Fitting a nanobody to a bacterial four helix bundle

The surface this nanobody covers runs from a loop at the start of the target's chain across neighboring stretches of helix. It mixes greasy leucine and methionine side chains with lysines, acids and other polar groups. The target is a bacterial four helix bundle protein.

Target sequence: MQDFKKLLVWQKSFDFVSAIYQHTAMYPSEEKYALISQTRRAVISISNNIAEGCGRFTQNDLVHFLQMSLGSANEVENCLLIANSLKYLSDENMNELNDRNTEIRKMMLSLIDKIRKGN

Starting nanobody: EVQLQASGGGFVQPGGSLRLSCAASGSTSSSDYMGWFRQAPGKEREFVSAINIDDSRYSYYADSVKGRFTISRDNSKNTVYLQMNSLRAEDTATYYCAPLEYGYLDGNPDYWGQGTQVTVSS

Here is the predicted structure of the unmutated complex.
């Protein structure tokens, strides 16, 4: 088992949760159980899946959970694009958040590749 | 094995600046990130900052140095820099550079070569 708190990708995904909560708090209240809830659930799932993968006994299981985390990151991107199209999120803020999301995705892809090549 | 040479340390007064450098040969098979670490006497080694050596837009800082230190790289020289501004006494330490193996923030001790001493005192 690996300590997930020592992974840079976990730390960045954990910090990203706060940014998503801060921005989604500014969305209209009618979105509380819709876009706000969906976006927050997706971003939490990024770090949750990384942490769960680290709790598994095999590197194949770790890769599986990193792939699930990639899916959650795609969901965050979709939610941010929706928020921007509805004018809840400015172009500048959407780009900043999505750039952080993209870095996290790239880190997970690189980690998966290095685990597979190291095997 | 990556050859890692940290340099640029010295003595400065509080509020002063230093620029550290680390010659690196790019991504390793286990890491896309190069990191700076430090160890003060009687303390454990701690993470300072990291930068993606293929895309310098992606960097990360320990809370204790955010806003004062800037990590950067020069791709043409395969060199990573740490610009340290507004230095404080608590920044006094030996500084090391090493890749973040598999993205771990504790670094790989096999790459910890010569450090460079930074001393901040009035």
């Amino acid at each position: 088992m690996q300590d997930f708190k020592k992974l840079l990708v976990w730390q960045k995904s954990f910090d990203f949760v706060s940014a998503i909560y801060q921005h989604t708090a500014m969305y209209p209240s009618e979105e509380k159980y819709a876009l706000i809830s969906q976006t927050r659930r997706a971003v939490i799932s990024i770090s949750n899946n990384i942490a769960e993968g680290c709790g598994r006994f095999t590197q194949n299981d770790l890769v599986h959970f990193l792939q699930m985390s990639l899916g959650s990151a795609n969901e965050v991107e979709n939610c941010l694009l929706i928020a921007n199209s509805l004018k809840y999120l400015s172009d500048e803020n959407m780009n900043e958040l999505n750039d952080r999301n993209t870095e996290i995705r790239k880190m997970m892809l690189s980690l998966i590749d290095k685990i597979r090549k190291g095997n | 094995e990556v050859q890692l040479q940290a340099s640029g340390g010295g003595f400065v007064q509080p509020g002063g600046s230093l620029r550290l450098s680390c010659a690196a040969s790019g991504s390793t098979s286990s890491s896309d990130y190069m990191g700076w670490f430090r160890q003060a006497p009687g303390k454990e080694r701690e993470f300072v900052s990291a930068i993606n050596i293929d895309d310098s837009r992606y960097s990360y800082y320990a809370d204790s140095v955010k806003g004062r230190f800037t990590i950067s790289r020069d791709n043409s020289k395969n060199t990573v820099y740490l610009q340290m501004n507004s230095l404080r006494a608590e920044d006094t330490a030996t500084y090391y550079c090493a890749p973040l193996e598999y993205g771990y923030l504790d670094g790989n001790p096999d790459y910890w070569g010569q450090g460079t001493q930074v001393t901040v005192s009035s």

The structures are all models, and every ranking is a computed prediction of binding, with nothing measured. Positions are counted straight along each chain, without antibody numbering. Each swap is in the nanobody, and each mutant is built on and compared with the reference, the best design so far.

What does Y to I at position 102 do? The mutant ranks far lower, with no reliable placement on the target. In the reference, this CDR3 tyrosine lies against the target's L111 and K114. Isoleucine is greasy too, but short and branched, so it probably cannot cover them as a broad ring does.

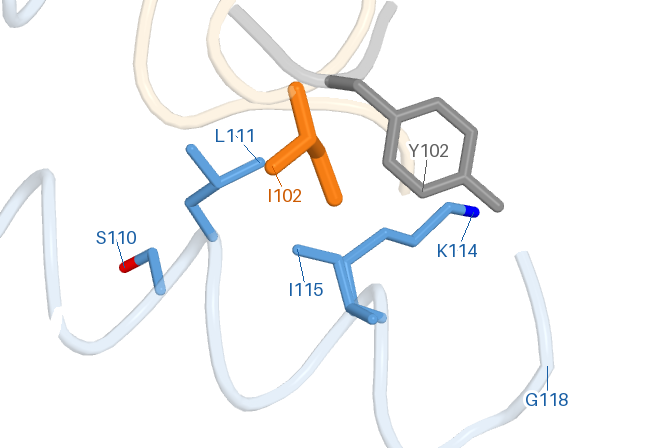
Y to I at position 102 near target L111, K114 and I115, with the old side chain gray, the new one orange and target residues blue. In every panel, a dashed line is a polar contact in that particular model; the text follows the consensus of the predictions, so the two can differ.

How about Y to R at position 104, also in CDR3? This one ranks higher and becomes the reference. The tyrosine hydrogen-bonds to target Q2 and rests against Q2, K6 and L7, while arginine keeps only the hydrogen bond. Elsewhere, the nanobody's R57 no longer sits close to the like charge of target K106. That relief may help, but the local contacts do not explain the gain.

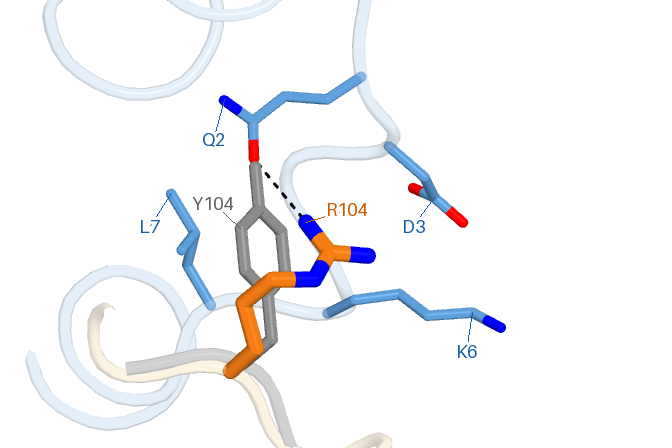
Y to R at position 104, with target Q2, D3, K6 and L7.

What happens with Y to R at position 33, in CDR1? The ranking falls a long way, and the model finds no convincing complex. Y33 leans on target L8 and M107 and hydrogen-bonds to E103. Arginine could in principle pair with that acid, but its charged tip is likely a poor neighbor for the greasy residues.

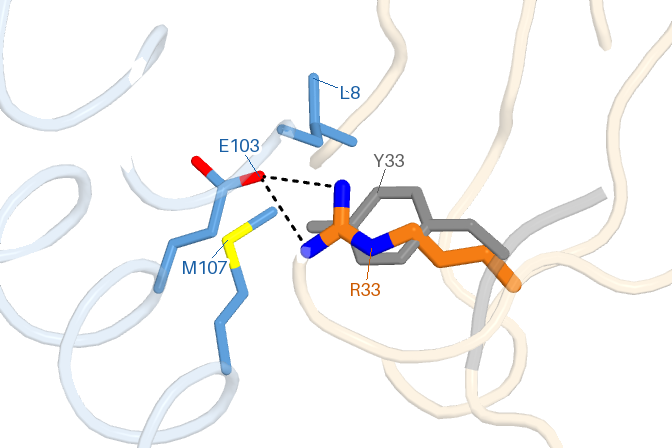
Y to R at position 33, with target L8, E103 and M107.

And Y to W at position 33, together with L to I at position 100? The pair ranks far lower and has no dependable fit. Both original residues touch target L8, with L100 reaching it from CDR3. Tryptophan adds bulk and lacks the hydroxyl, while isoleucine branches closer to the backbone. Either could spoil the fit.

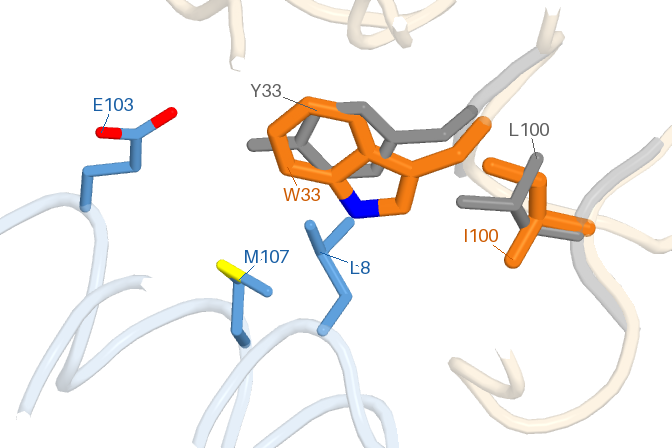
Y to W at position 33 and L to I at position 100, with target L8, E103 and M107.

What comes of S to W at position 29, G to Y at position 103 and L to D at position 105? Together they rank much lower, leaving the placement uncertain. In the reference, S29 of CDR1 only grazes target K114, while G103 and L105 of CDR3 make backbone hydrogen bonds to L8 and K6, respectively. L105 also nestles against K6, L7 and L8. A charge in that greasy spot is a plausible culprit, though no swap is isolated.

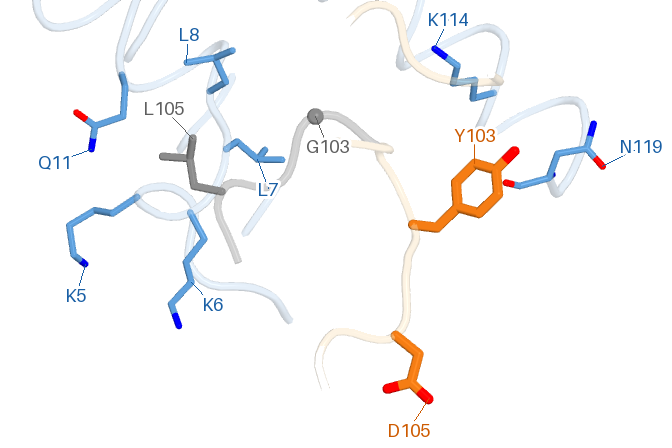
G to Y at position 103 and L to D at position 105, laid onto the reference pose, with target K6, L7, L8 and K114.

How does Y to E at position 58 fare alongside L to M at position 100? It ranks lower, and the nanobody shifts. Residue 58, in CDR2, trades its contact with target E103 for a hydrogen bond to S110, perhaps because the acids repel, and M100 only brushes L8. Nanobody F47 now meets L8, and Y60 meets E103 and M107. But nanobody Y33 leaves L8, and D32 loses its hydrogen bond to S110 and salt bridge to K114. The new contacts apparently do not compensate.

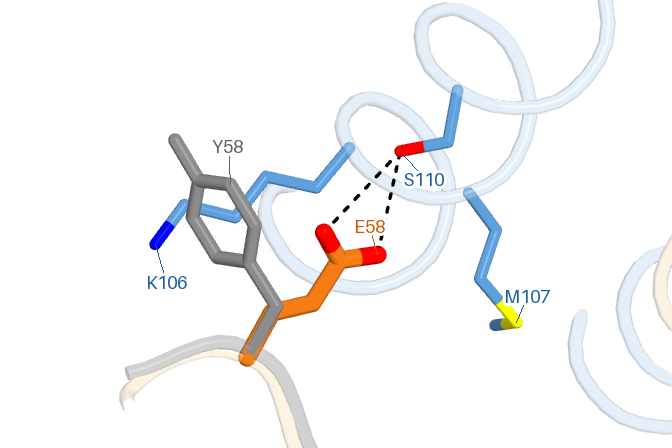
Y to E at position 58, with the old binder laid onto the new pose beside target K106, M107 and S110.

What about S to A at position 31 with L to I at position 105? The mutant ranks higher, and both swaps carry forward. Residue 31, in CDR1, skims target K114 before and after. I105 keeps the backbone bond to K6 and the contacts with K6 and L8, but touches Q11 instead of L7. The nanobody's framework Y60 also regains a hydrogen bond to D15 that it had at the start. Isoleucine may sit better here, though the credit belongs to the pair.

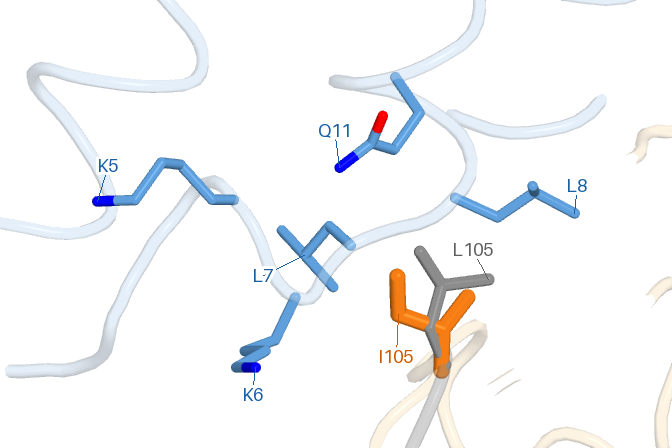
L to I at position 105, with target K6, L7, L8 and Q11.

Where do Y to P at position 58 and D to Q at position 106 lead? To a far lower rank and no trustworthy pose. Y58 in this reference hydrogen-bonds to target D99 and lies against E103, and CDR3's D106 touches K6. Proline removes the ring and constrains the backbone, while glutamine removes a negative charge beside a lysine. Either may be costly.

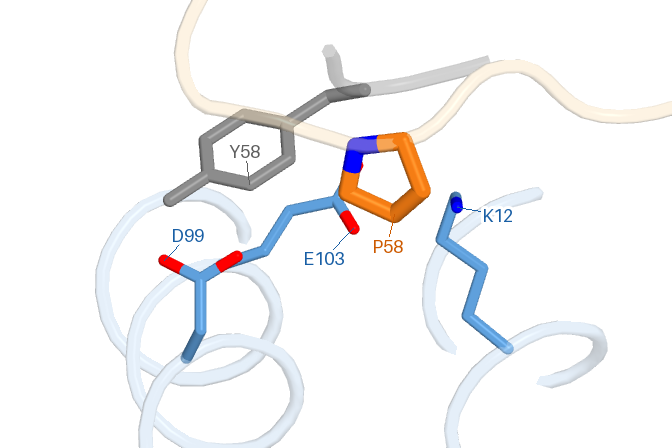
Y to P at position 58, laid onto the reference pose, with target K12, D99 and E103.

What if S to E at position 30 joins G to K at position 103 and D to L at position 106? This combination ranks far lower, and the model cannot settle it on the target. S30, in CDR1, is only just in reach of target K114, G103 bonds to the L8 backbone, and D106 meets K6. Adding a lysine and removing an acid may both be unwelcome on this lysine-rich surface.

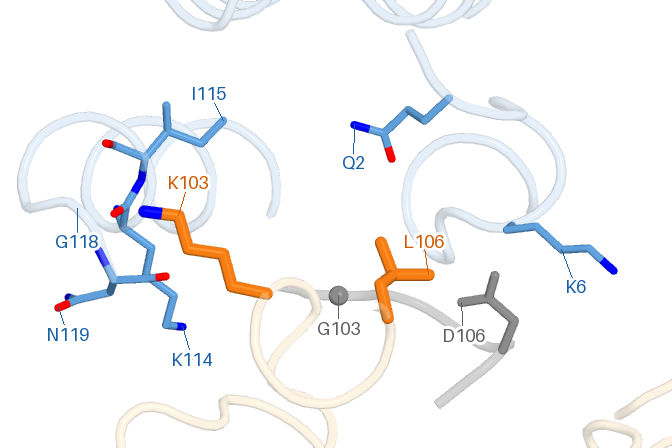
G to K at position 103 and D to L at position 106, laid onto the reference pose, with target K6, K114 and I115.

How do D to Q at position 32, Y to N at position 102 and I to Q at position 105 work out? They rank much lower, without a credible complex. The swaps remove CDR1's charged partner for target K114, the ring against L111, and the greasy side chain beside L8. Since replacing Y102 alone was already damaging, losing that ring could be enough.

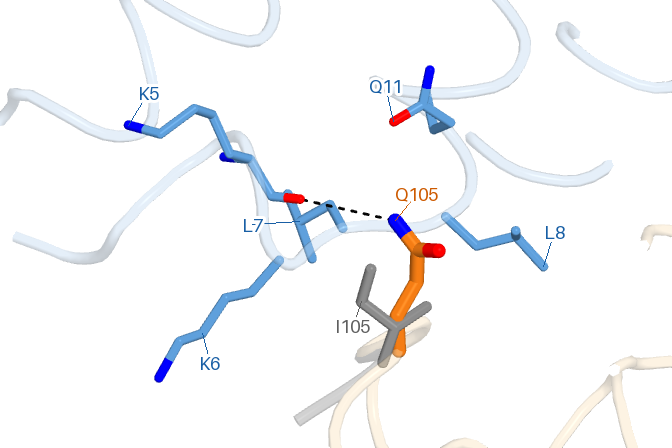
I to Q at position 105, with target K6, L7, L8 and Q11.

What does S to D at position 30 do on its own? It ranks about level, so the reference stays. Aspartate might be expected to attract target K114, but like serine it makes only glancing contact.

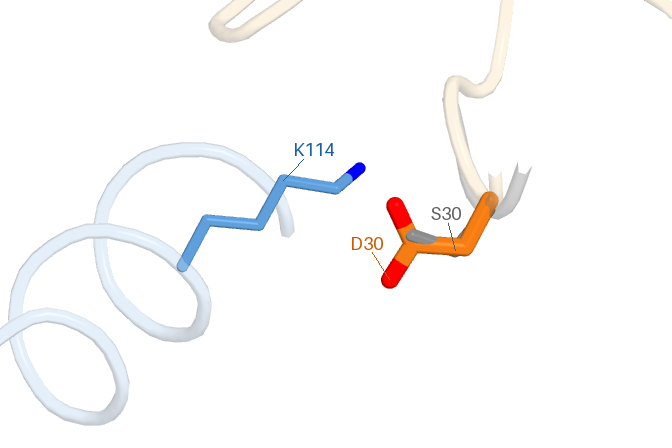
S to D at position 30, with target K114.

And Y to P at position 58, R to Y at position 104 and P to Y at position 109? The rank is far lower, with no secure placement. The reference's Y58 meets target D99 and E103, R104 bonds to Q2, and P109 in CDR3 has no steady contact. Restoring tyrosine at 104 undoes an earlier gain, but the starting design docked with it, so suspicion falls more on the other swaps, which could reshape their loops.

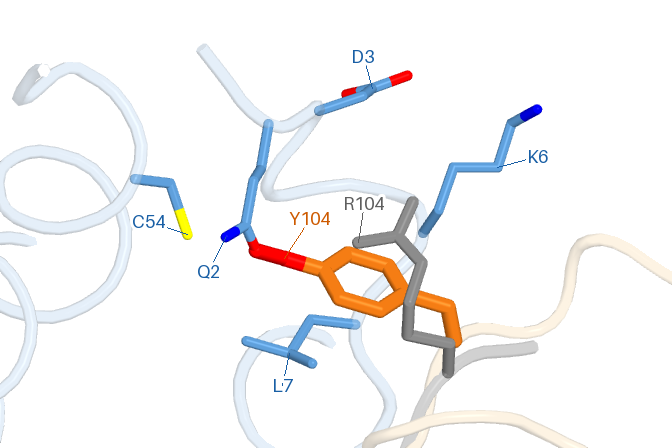
R to Y at position 104, with target Q2, D3, K6 and L7.

What changes with Y to W at position 58? The ranking is essentially unchanged, and tyrosine stays. Tryptophan keeps the hydrogen bond to target D99 and the contact with E103, and spreads onto T102 and K106. There seems to be room for a larger ring, but no predicted reward.

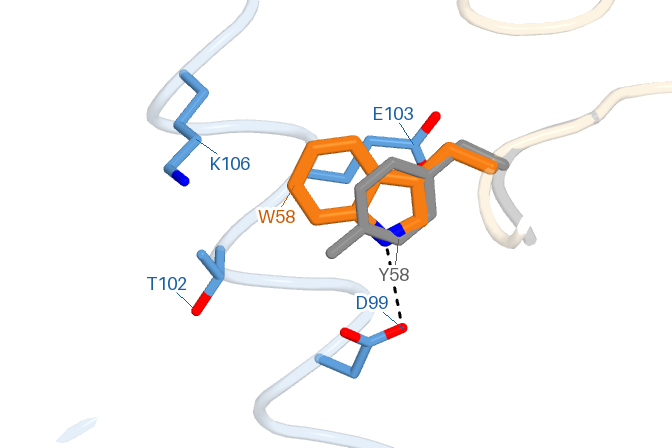
Y to W at position 58, with target D99, T102, E103 and K106.

What follows from S to D at position 30, Y to H at position 58 and G to Y at position 103? The mutant ranks higher and is the new reference. D30 still only grazes target K114, and H58 rests on D99 and E103 without the hydrogen bond to D99. Y103 keeps glycine's backbone bond to L8, lays its ring against M107, S110 and L111, and hydrogen-bonds to S110. Nanobody Y33 now presses on E103 and N52 bonds to it, while D32 loses its links to S110 and K114.

Filling the space beside glycine is a likely source of the gain, though the histidine may contribute. The same tyrosine appeared in an earlier, much lower-ranked mutant, which suggests its companions were the trouble there.

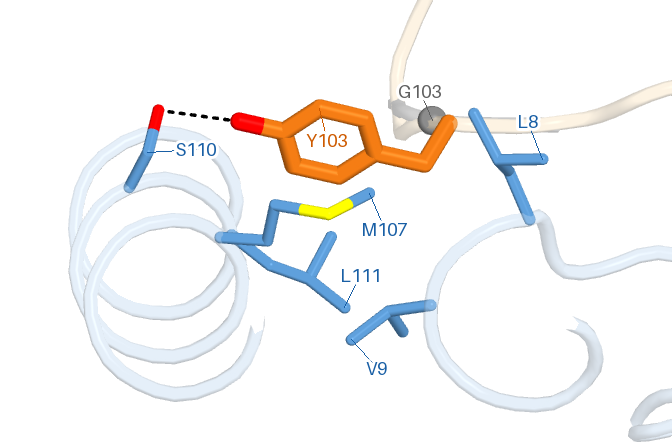
G to Y at position 103, with target L8, M107, S110 and L111.

What is the effect of R to N at position 104? It ranks far lower, and the model loses confidence in the pose. Arginine hydrogen-bonds to target Q2, as tyrosine once did. Asparagine can form such bonds too, but may be too short to reach.

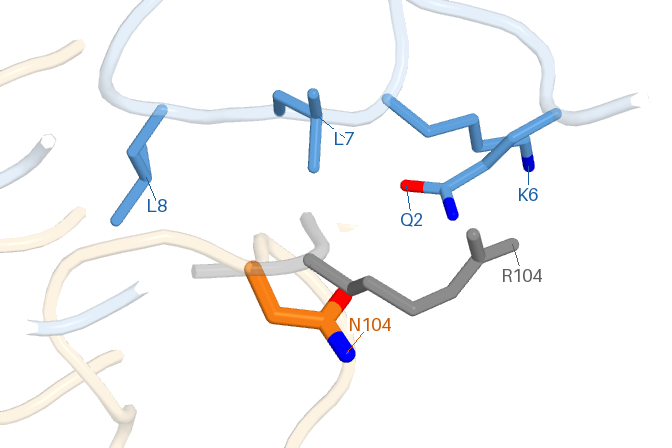
R to N at position 104, with target Q2, K6, L7 and L8.

The best design carries D30, A31, H58, Y103, R104 and I105. It ranks far higher than the start, with a confidently predicted interface.

Its sequence: EVQLQASGGGFVQPGGSLRLSCAASGSTSDADYMGWFRQAPGKEREFVSAINIDDSRHSYYADSVKGRFTISRDNSKNTVYLQMNSLRAEDTATYYCAPLEYYRIDGNPDYWGQGTQVTVSS

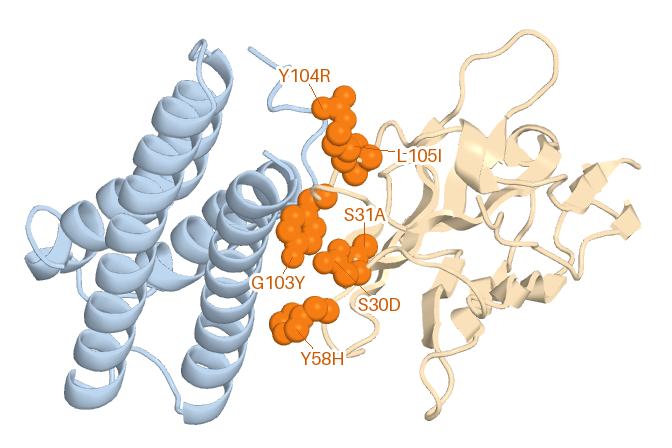
The whole final complex, with the target pale blue, the nanobody pale orange and side chains that differ from the start as orange spheres.

The predictions favor a binder that surrounds target L8 with uncharged side chains, here Y33, Y60, L100 and I105, and makes backbone hydrogen bonds to K6 and L8 from positions 105 and 103. They favor tyrosines at 102 and 103 to cover target M107, L111 and K114, and a long hydrogen-bonding side chain at 104, with arginine the best tried, to reach Q2. Polar partners complete the interface: nanobody Y33 and N52 bond to E103, Y60 bonds to Q11 and D15, and R57 forms a salt bridge with D99. Several rings suit position 58, while position 30 seems to matter little.

The clearest things to avoid are arginine at 33, isoleucine at 102 and asparagine at 104. Proline or glutamate at 58, replacing L100 or D106, and a polar side chain at 105 also look unfavorable, though they were tried only alongside other swaps.